Mutating an antibody Fv against a DUF951 domain protein

The surface covered by this antibody fragment was a patch of strands and adjoining loops, rich in lysine and arginine and edged by a helix, on a DUF951 domain-containing protein from Actinomycetota. Every structure and binding effect described here was computed, and none was measured.

Target sequence: MIRIVPIKVGDQVKLKKPHPCGANDWRVIKLGMDIGLQCQKCGRQVRLLRRDFDRRFRGHLDGLDRNGDSLDGNLEGEV

Starting Fv: VH: EVQLVESGAEVKKPGASVKVSCKASGYTFTDTQLTWVRQAPGQGLEWMGWIYPKNDVKNYAQRLQGRVTMTTDTSTSTAYMELRSLRSDDTAVYYCAREIIITNDDDDDAHDPWGQGTLVTVSS VL: DIQMTQSPSSLSASVGDRVTITCRASQSIEYKLNWYQQKPGKAPKLLISAAYYLQSGVPSRFSGSGSGTDFTLTISSLQPDDFATYYCQQEYSVYLTFGQGTKLEIK

The two are predicted to dock like this:
Amino acid sequence: MIRIVPIKVGDQVKLKKPHPCGANDWRVIKLGMDIGLQCQKCGRQVRLLRRDFDRRFRGHLDGLDRNGDSLDGNLEGEV
Amino acid sequence: EVQLVESGAEVKKPGASVKVSCKASGYTFTDTQLTWVRQAPGQGLEWMGWIYPKNDVKNYAQRLQGRVTMTTDTSTSTAYMELRSLRSDDTAVYYCAREIIITNDDDDDAHDPWGQGTLVTVSS
Amino acid sequence: DIQMTQSPSSLSASVGDRVTITCRASQSIEYKLNWYQQKPGKAPKLLISAAYYLQSGVPSRFSGSGSGTDFTLTISSLQPDDFATYYCQQEYSVYLTFGQGTKLEIK
Repeated sequence: MIRIVPIKVGDQVKLKKPHPCGANDWRVIKLGMDIGLQCQKCGRQVRLLRRDFDRRFRGHLDGLDRNGDSLDGNLEGEV
Repeated sequence: EVQLVESGAEVKKPGASVKVSCKASGYTFTDTQLTWVRQAPGQGLEWMGWIYPKNDVKNYAQRLQGRVTMTTDTSTSTAYMELRSLRSDDTAVYYCAREIIITNDDDDDAHDPWGQGTLVTVSS
Repeated sequence: DIQMTQSPSSLSASVGDRVTITCRASQSIEYKLNWYQQKPGKAPKLLISAAYYLQSGVPSRFSGSGSGTDFTLTISSLQPDDFATYYCQQEYSVYLTFGQGTKLEIK
């Protein structure tokens, strides 16, 4: 009973557990039957089945599901 | 067309260092990891490390820690692998390779380009 | 490091045969396994990524299966161009590792 998570290509997301490189900052690079993600720290690209993505999803990084810029008063791991 | 072109073959003595270059073209150099893999004569593939040029983040095979340095020059789209304190068992062909790209399109993810390989011979 | 063990180390087969090569990881790697083909004097060529995804330009007689620790590469009807050495490679860890290779020869 996993809800379909609304996402689009280019979204930055957090997952249940970090990538083995230690980061938890993923850019959505592919949508479809599977979801393509790129770790923003190390550049590694991974595929998840859509149901696995929906189960592991823990929110958008740029303002908690907002489709706006997080205003950058402090520099995070994006740059 | 995506291409990786490596520097020429090298002959070295034990204890020396070697620096192999890998010039990339046909894609945005900073978008993907670049990996170094070596293959001793008659042997299998051995991963050496990867580097992500955008952030200069890198990781090396544990057996090579302390002897290997990987760098990039984004202004020339060139990656470098330096291996120090060479031994005879470092004799190998050294490859650079671009990481797999996930896309919905066939064109770019169809090809996981590798350099042509650089033979490094370490002998007394 | 995650160790990758291929079986068999070498294999003789005839054109038209169905060929299966296995790869076992020392721990779960989910489906983060790649298959490469290498011919003598050439760089490796990626055949399959993420255990299942056939790369563009790779013949449909190649397929991959498995997840967790046990993976297979299958060639459904062997062709002359398929005689090569095959490597599996995991990318679950930040420390990548290759299997030792499986040499596929003409019987």

Numbering runs sequentially along each chain rather than by an antibody scheme. Binder residues are marked VH or VL, and unmarked residues belong to the target.

In the starting model, VH CDR1 and CDR2 cupped the turn from Q40 to G43. VH CDR3 lay along the following strand, with VH I102 against K30 and Q45 to R47. VL CDR3 met R44, P20 and C21, while VL E30 paired with R56. This design was the current lead at the outset.

1. Placed in the current lead, VH I to R at position 101 and VH N to D at position 104 shifted predicted binding sharply for the worse. The isoleucine had grazed Q45, and the asparagine had rested on K30. The mutant could not be placed reliably on the target. Arginine may have been unwelcome on so basic a surface, but the mutations were not separated.

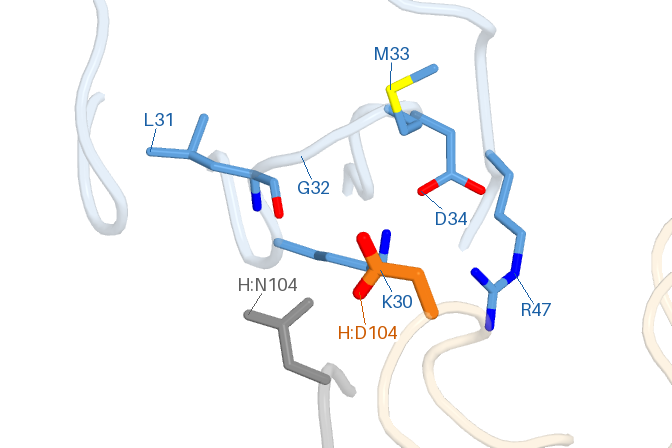
VH N to D at position 104, overlaid on the earlier pose near K30, L31 and R47, with the old side chain gray, the new one orange and target residues blue. In every panel, a dashed line is a polar contact in that particular model; the discussion ignores those that don't recur across predictions.

2. For VH V to F at position 57 with VL S to Y at position 93, the computed call was much worse. The valine had touched C42, and the serine backbone had hydrogen-bonded to R44. No credible complex emerged, perhaps because one or both rings crowded these close approaches.

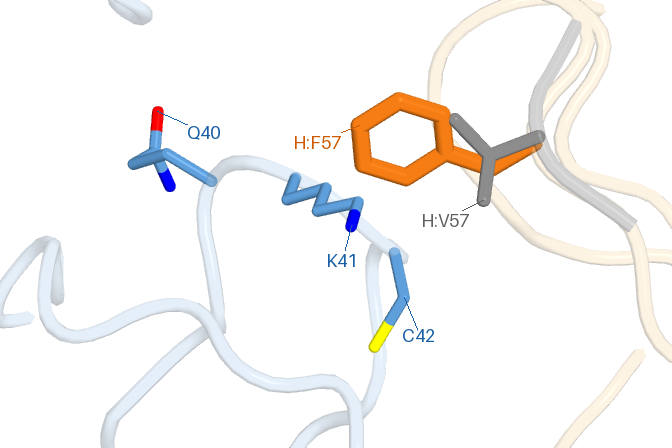
VH V to F at position 57, overlaid on the earlier pose beside K41 and C42.

3. After VH T to D at position 103, modelled binding moved steeply downward. The threonine had only brushed K30. An acid near a lysine sounds attractive, yet the binding mode became uncertain, which so slight a contact did not explain.

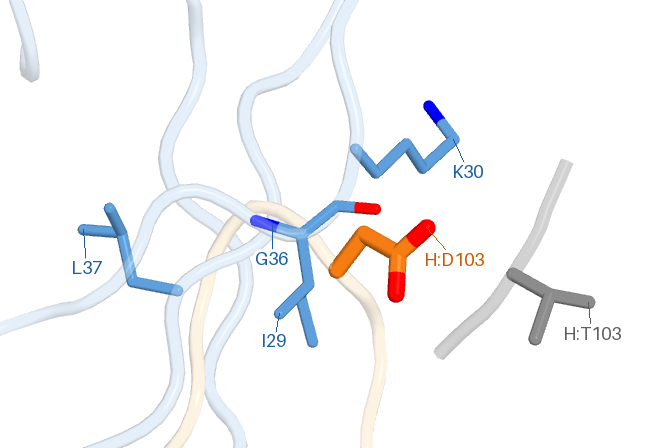
VH T to D at position 103, overlaid on the earlier pose near I29 and K30.

4. Predicted affinity after VL E to V at position 91 stood far below that of the current lead. The glutamate had lain against R44 and bonded to it through its backbone, and the mutant had no dependable pose. Losing a negative charge may have been costly in this sequence context.

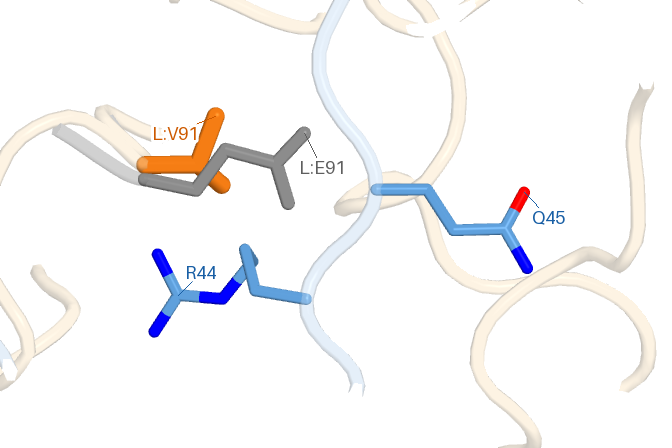
VL E to V at position 91, overlaid on the earlier pose by R44 and Q45.

5. The mutant with VH T to E at position 103 was, as modelled, a much weaker binder. Glutamate reaches farther than aspartate, but it too left the complex ill-defined. Since the threonine scarcely met K30, the cause may have lain in the loop's own conformation.

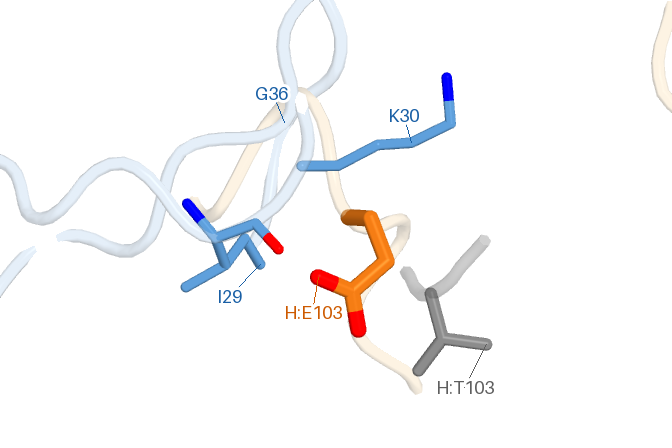
VH T to E at position 103, overlaid on the earlier pose near I29 and K30.

6. With VH N to Q at position 55, the Fv was expected to bind far less well. The asparagine had hydrogen-bonded to the backbone of Q40 and K41. Glutamine carries the same amide one methylene farther out, probably overshooting the turn, and no reliable pose was found.

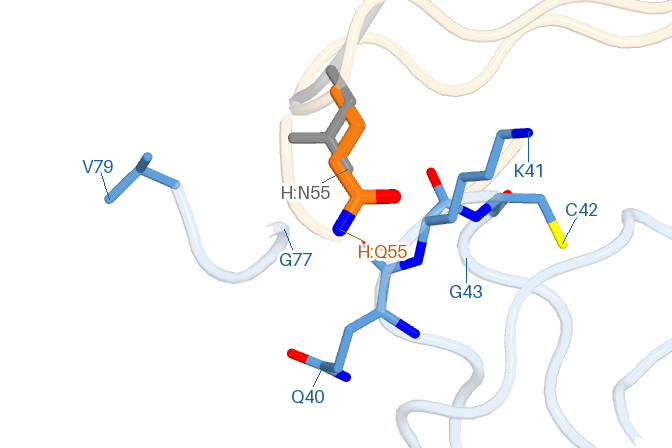
VH N to Q at position 55, overlaid on the earlier pose at Q40 and K41.

7. Introducing VH Y to L at position 52 caused a large unfavorable shift in predicted binding. The tyrosine had covered K41, C42 and G43, whereas the mutant found no convincing fit. A branched aliphatic chain presumably could not replace a flat ring against the turn.

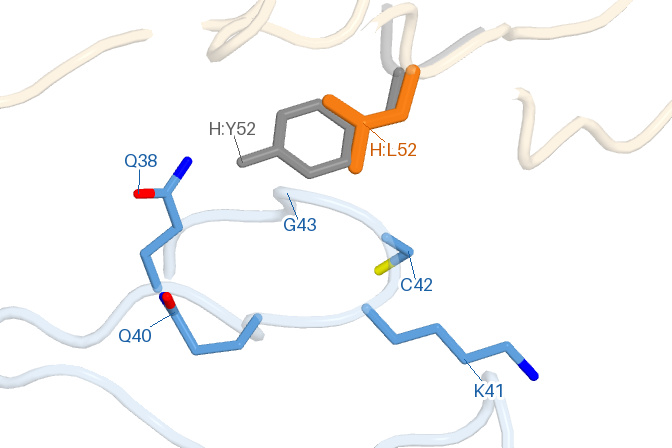
VH Y to L at position 52, overlaid on the earlier pose against K41, C42 and G43.

8. For VH Y to T at position 52, the prediction was far worse than for the current lead. Threonine kept a hydroxyl but lacked the reach to cover K41 to G43, a likely reason the complex was again poorly defined.

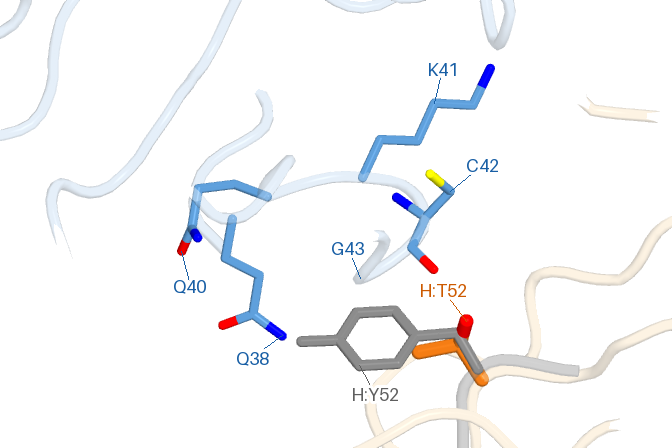
VH Y to T at position 52, overlaid on the earlier pose against K41, C42 and G43.

9. After VH V to N at position 57 and VL K to E at position 32, modelled binding moved upward. The asparagine traded the valine's contact with C42 for a hydrogen bond to the K41 backbone. The glutamate lay on V46 as the lysine had, but its charge plausibly suited the basic surface better. Elsewhere, VH I102 reached G36, VL Y92 replaced VL V94 on P20, and VH N55 lost its bond to Q40. Neither mutation could be credited alone, and both entered the current lead.

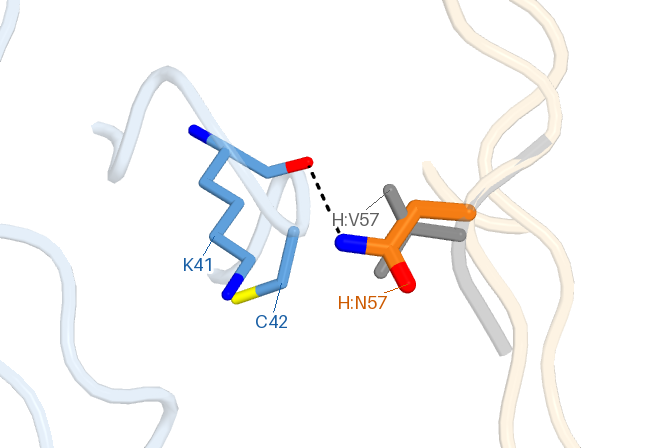
VH V to N at position 57, shown with K41 and C42.

10. Predicted affinity after VL E to V at position 91, now in this new background, stood above that of the current lead. Valine gave up the packing against R44 but kept the backbone hydrogen bond. The contacts did not explain the reversal from mutant 4, though VL E32 may have made the acid at VL position 91 dispensable. The valine was carried forward.

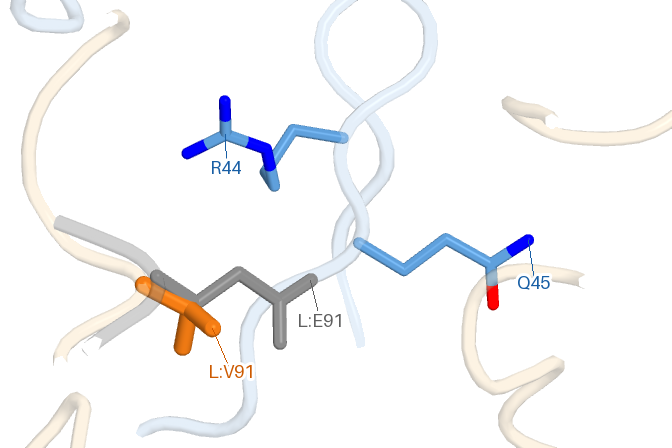
VL E to V at position 91, shown with R44 and Q45.

11. The mutant combining VH Y to H at position 52 with VL S to Y at position 93 appeared a far weaker binder in the model. The tyrosine had covered the turn and the serine had bonded to R44, but now no pose could be trusted. The smaller ring, the added bulk or both could have been responsible.

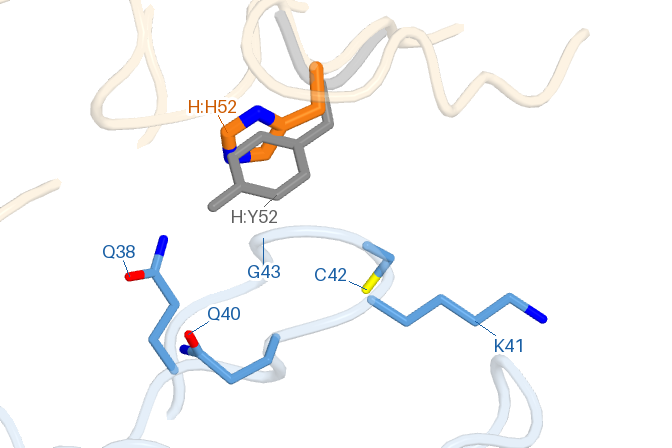
VH Y to H at position 52, overlaid on the earlier pose against K41, C42 and G43.

12. With VH I to P at position 100 and VH I to Q at position 101, the Fv was expected to bind better. Both isoleucines had only skimmed Q45. The proline did likewise, but the glutamine hydrogen-bonded to it, and VH E99 settled against R44 and Q45, bonding to the Q45 backbone. Proline may have stiffened the loop while glutamine supplied a polar partner. The pair was kept together in the current lead.

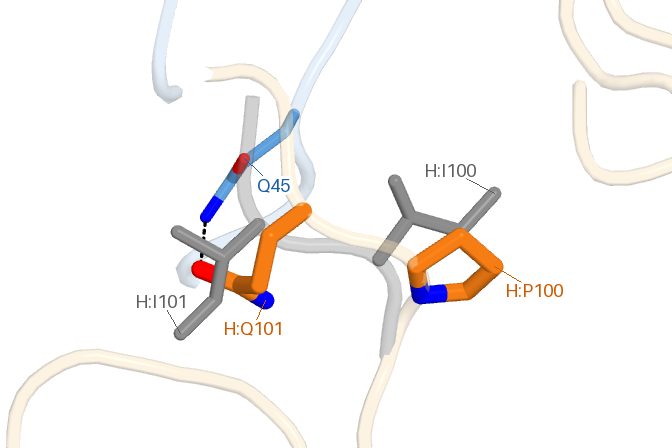
VH I to P at position 100 and VH I to Q at position 101, shown with Q45.

13. Placing VL E to M at position 32 and VL Y to S at position 92 in the current lead shifted predicted binding unfavorably. Methionine still touched V46, but serine made only glancing contact where the tyrosine had rested on P20. VL E30 also lost a salt bridge to K17. New contacts from VL Y31 to L48 and VL V94 to P20 apparently did not compensate.

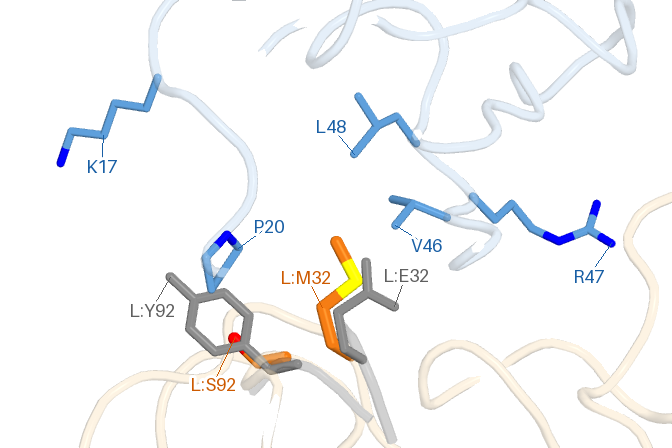
VL Y to S at position 92 and VL E to M at position 32, shown with K17, P20 and V46.

14. For VH W to D at position 50 with VH P to S at position 100, the computed verdict was much worse. The tryptophan had lain against C42, with the proline at the fringe of Q45. The mutant had no well-defined pose, possibly from losing the indole surface, loosening the loop, or both.

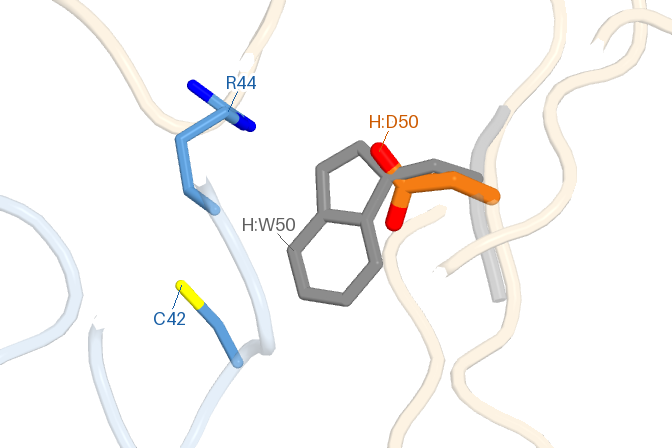
VH W to D at position 50, overlaid on the earlier pose by C42 and R44.

15. After VH Q to W at position 33 and VH T to D at position 103, modelled binding fell steeply. Tryptophan still covered C42 to R44 but lacked the glutamine's hydrogen bonds to R44 and the C42 backbone. The aspartate grazed I29 instead of K30. VH E99 gained a salt bridge to R44 and VL V91 touched that arginine, but VL Y31 and VL Y52 left L49, and the latter lost its bond to D34. Since the aspartate had already fared badly alone, the tryptophan's share was unclear.

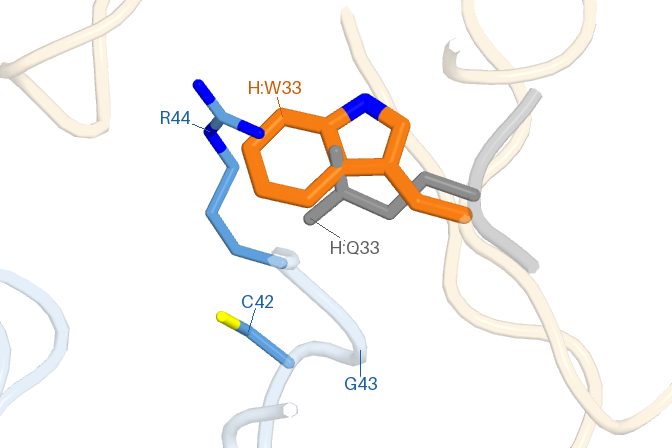
VH Q to W at position 33, shown with C42, G43 and R44.

16. Predicted affinity after VH E to R at position 99 and VH I to L at position 102 stood far below that of the current lead. The arginine lost the glutamate's bond to Q45 and brought positive charge close to R44. Leucine kept the backbone bond to Q45 and still touched I29 and R47, but no longer packed against K30, G36, Q45 or V46. VH Q33 and VH Q101 lost their bonds to R44 and Q45, respectively, despite gains from VH K54 to Q40 and VL Y53 to D34. Repulsion and poorer shape fit were both plausible causes.

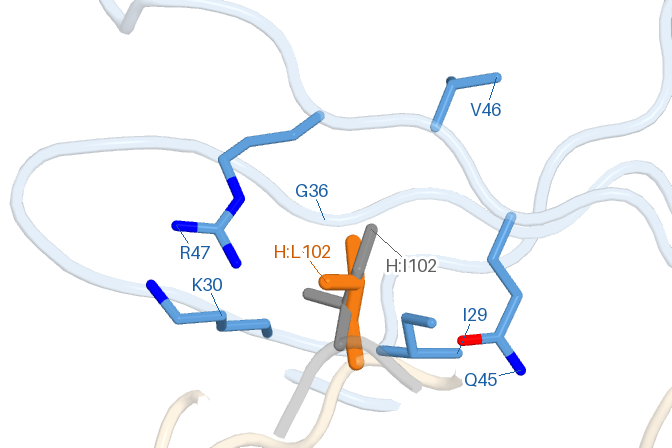
VH I to L at position 102, shown with I29, K30, G36 and Q45 to R47.

The best design overall was mutant 12, with a confidently modelled interface and predicted binding far better than at the start. It carried VH N57, VH P100, VH Q101, VL E32 and VL V91.

Final Fv: VH: EVQLVESGAEVKKPGASVKVSCKASGYTFTDTQLTWVRQAPGQGLEWMGWIYPKNDNKNYAQRLQGRVTMTTDTSTSTAYMELRSLRSDDTAVYYCAREPQITNDDDDDAHDPWGQGTLVTVSS VL: DIQMTQSPSSLSASVGDRVTITCRASQSIEYELNWYQQKPGKAPKLLISAAYYLQSGVPSRFSGSGSGTDFTLTISSLQPDDFATYYCQQVYSVYLTFGQGTKLEIK

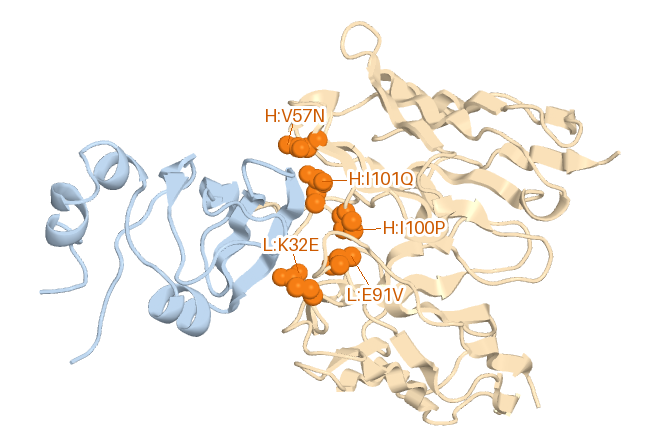
The whole final complex, with the target pale blue, the binder pale orange and side chains that differ from the start as orange spheres.

At the K41 to G43 turn, the predictions favored aromatic cover from VH Y52 and VH W50, with short amides at VH positions 55 and 57 bonding to the backbone. Along R44 to R47, they favored polar partners at VH Q33, VH E99 and VH Q101, the broad packing of VH I102, and backbone bonds from VL V91 and VL S93. At the edges, the best model set acidic VL E30 against K17 and R56, and tyrosines against P20, R47 and L49. Several of these preferences rested on paired mutations or modelled contacts alone.

The predictions disfavored replacing VH Y52, lengthening VH N55 and putting an acid at VH position 103. Mutants with arginine in VH CDR3 or tyrosine at VL position 93 also fared badly, though always alongside another mutation. Despite the basic surface, negative charge was not favored everywhere, and the preference at VL position 91 depended on the rest of the Fv.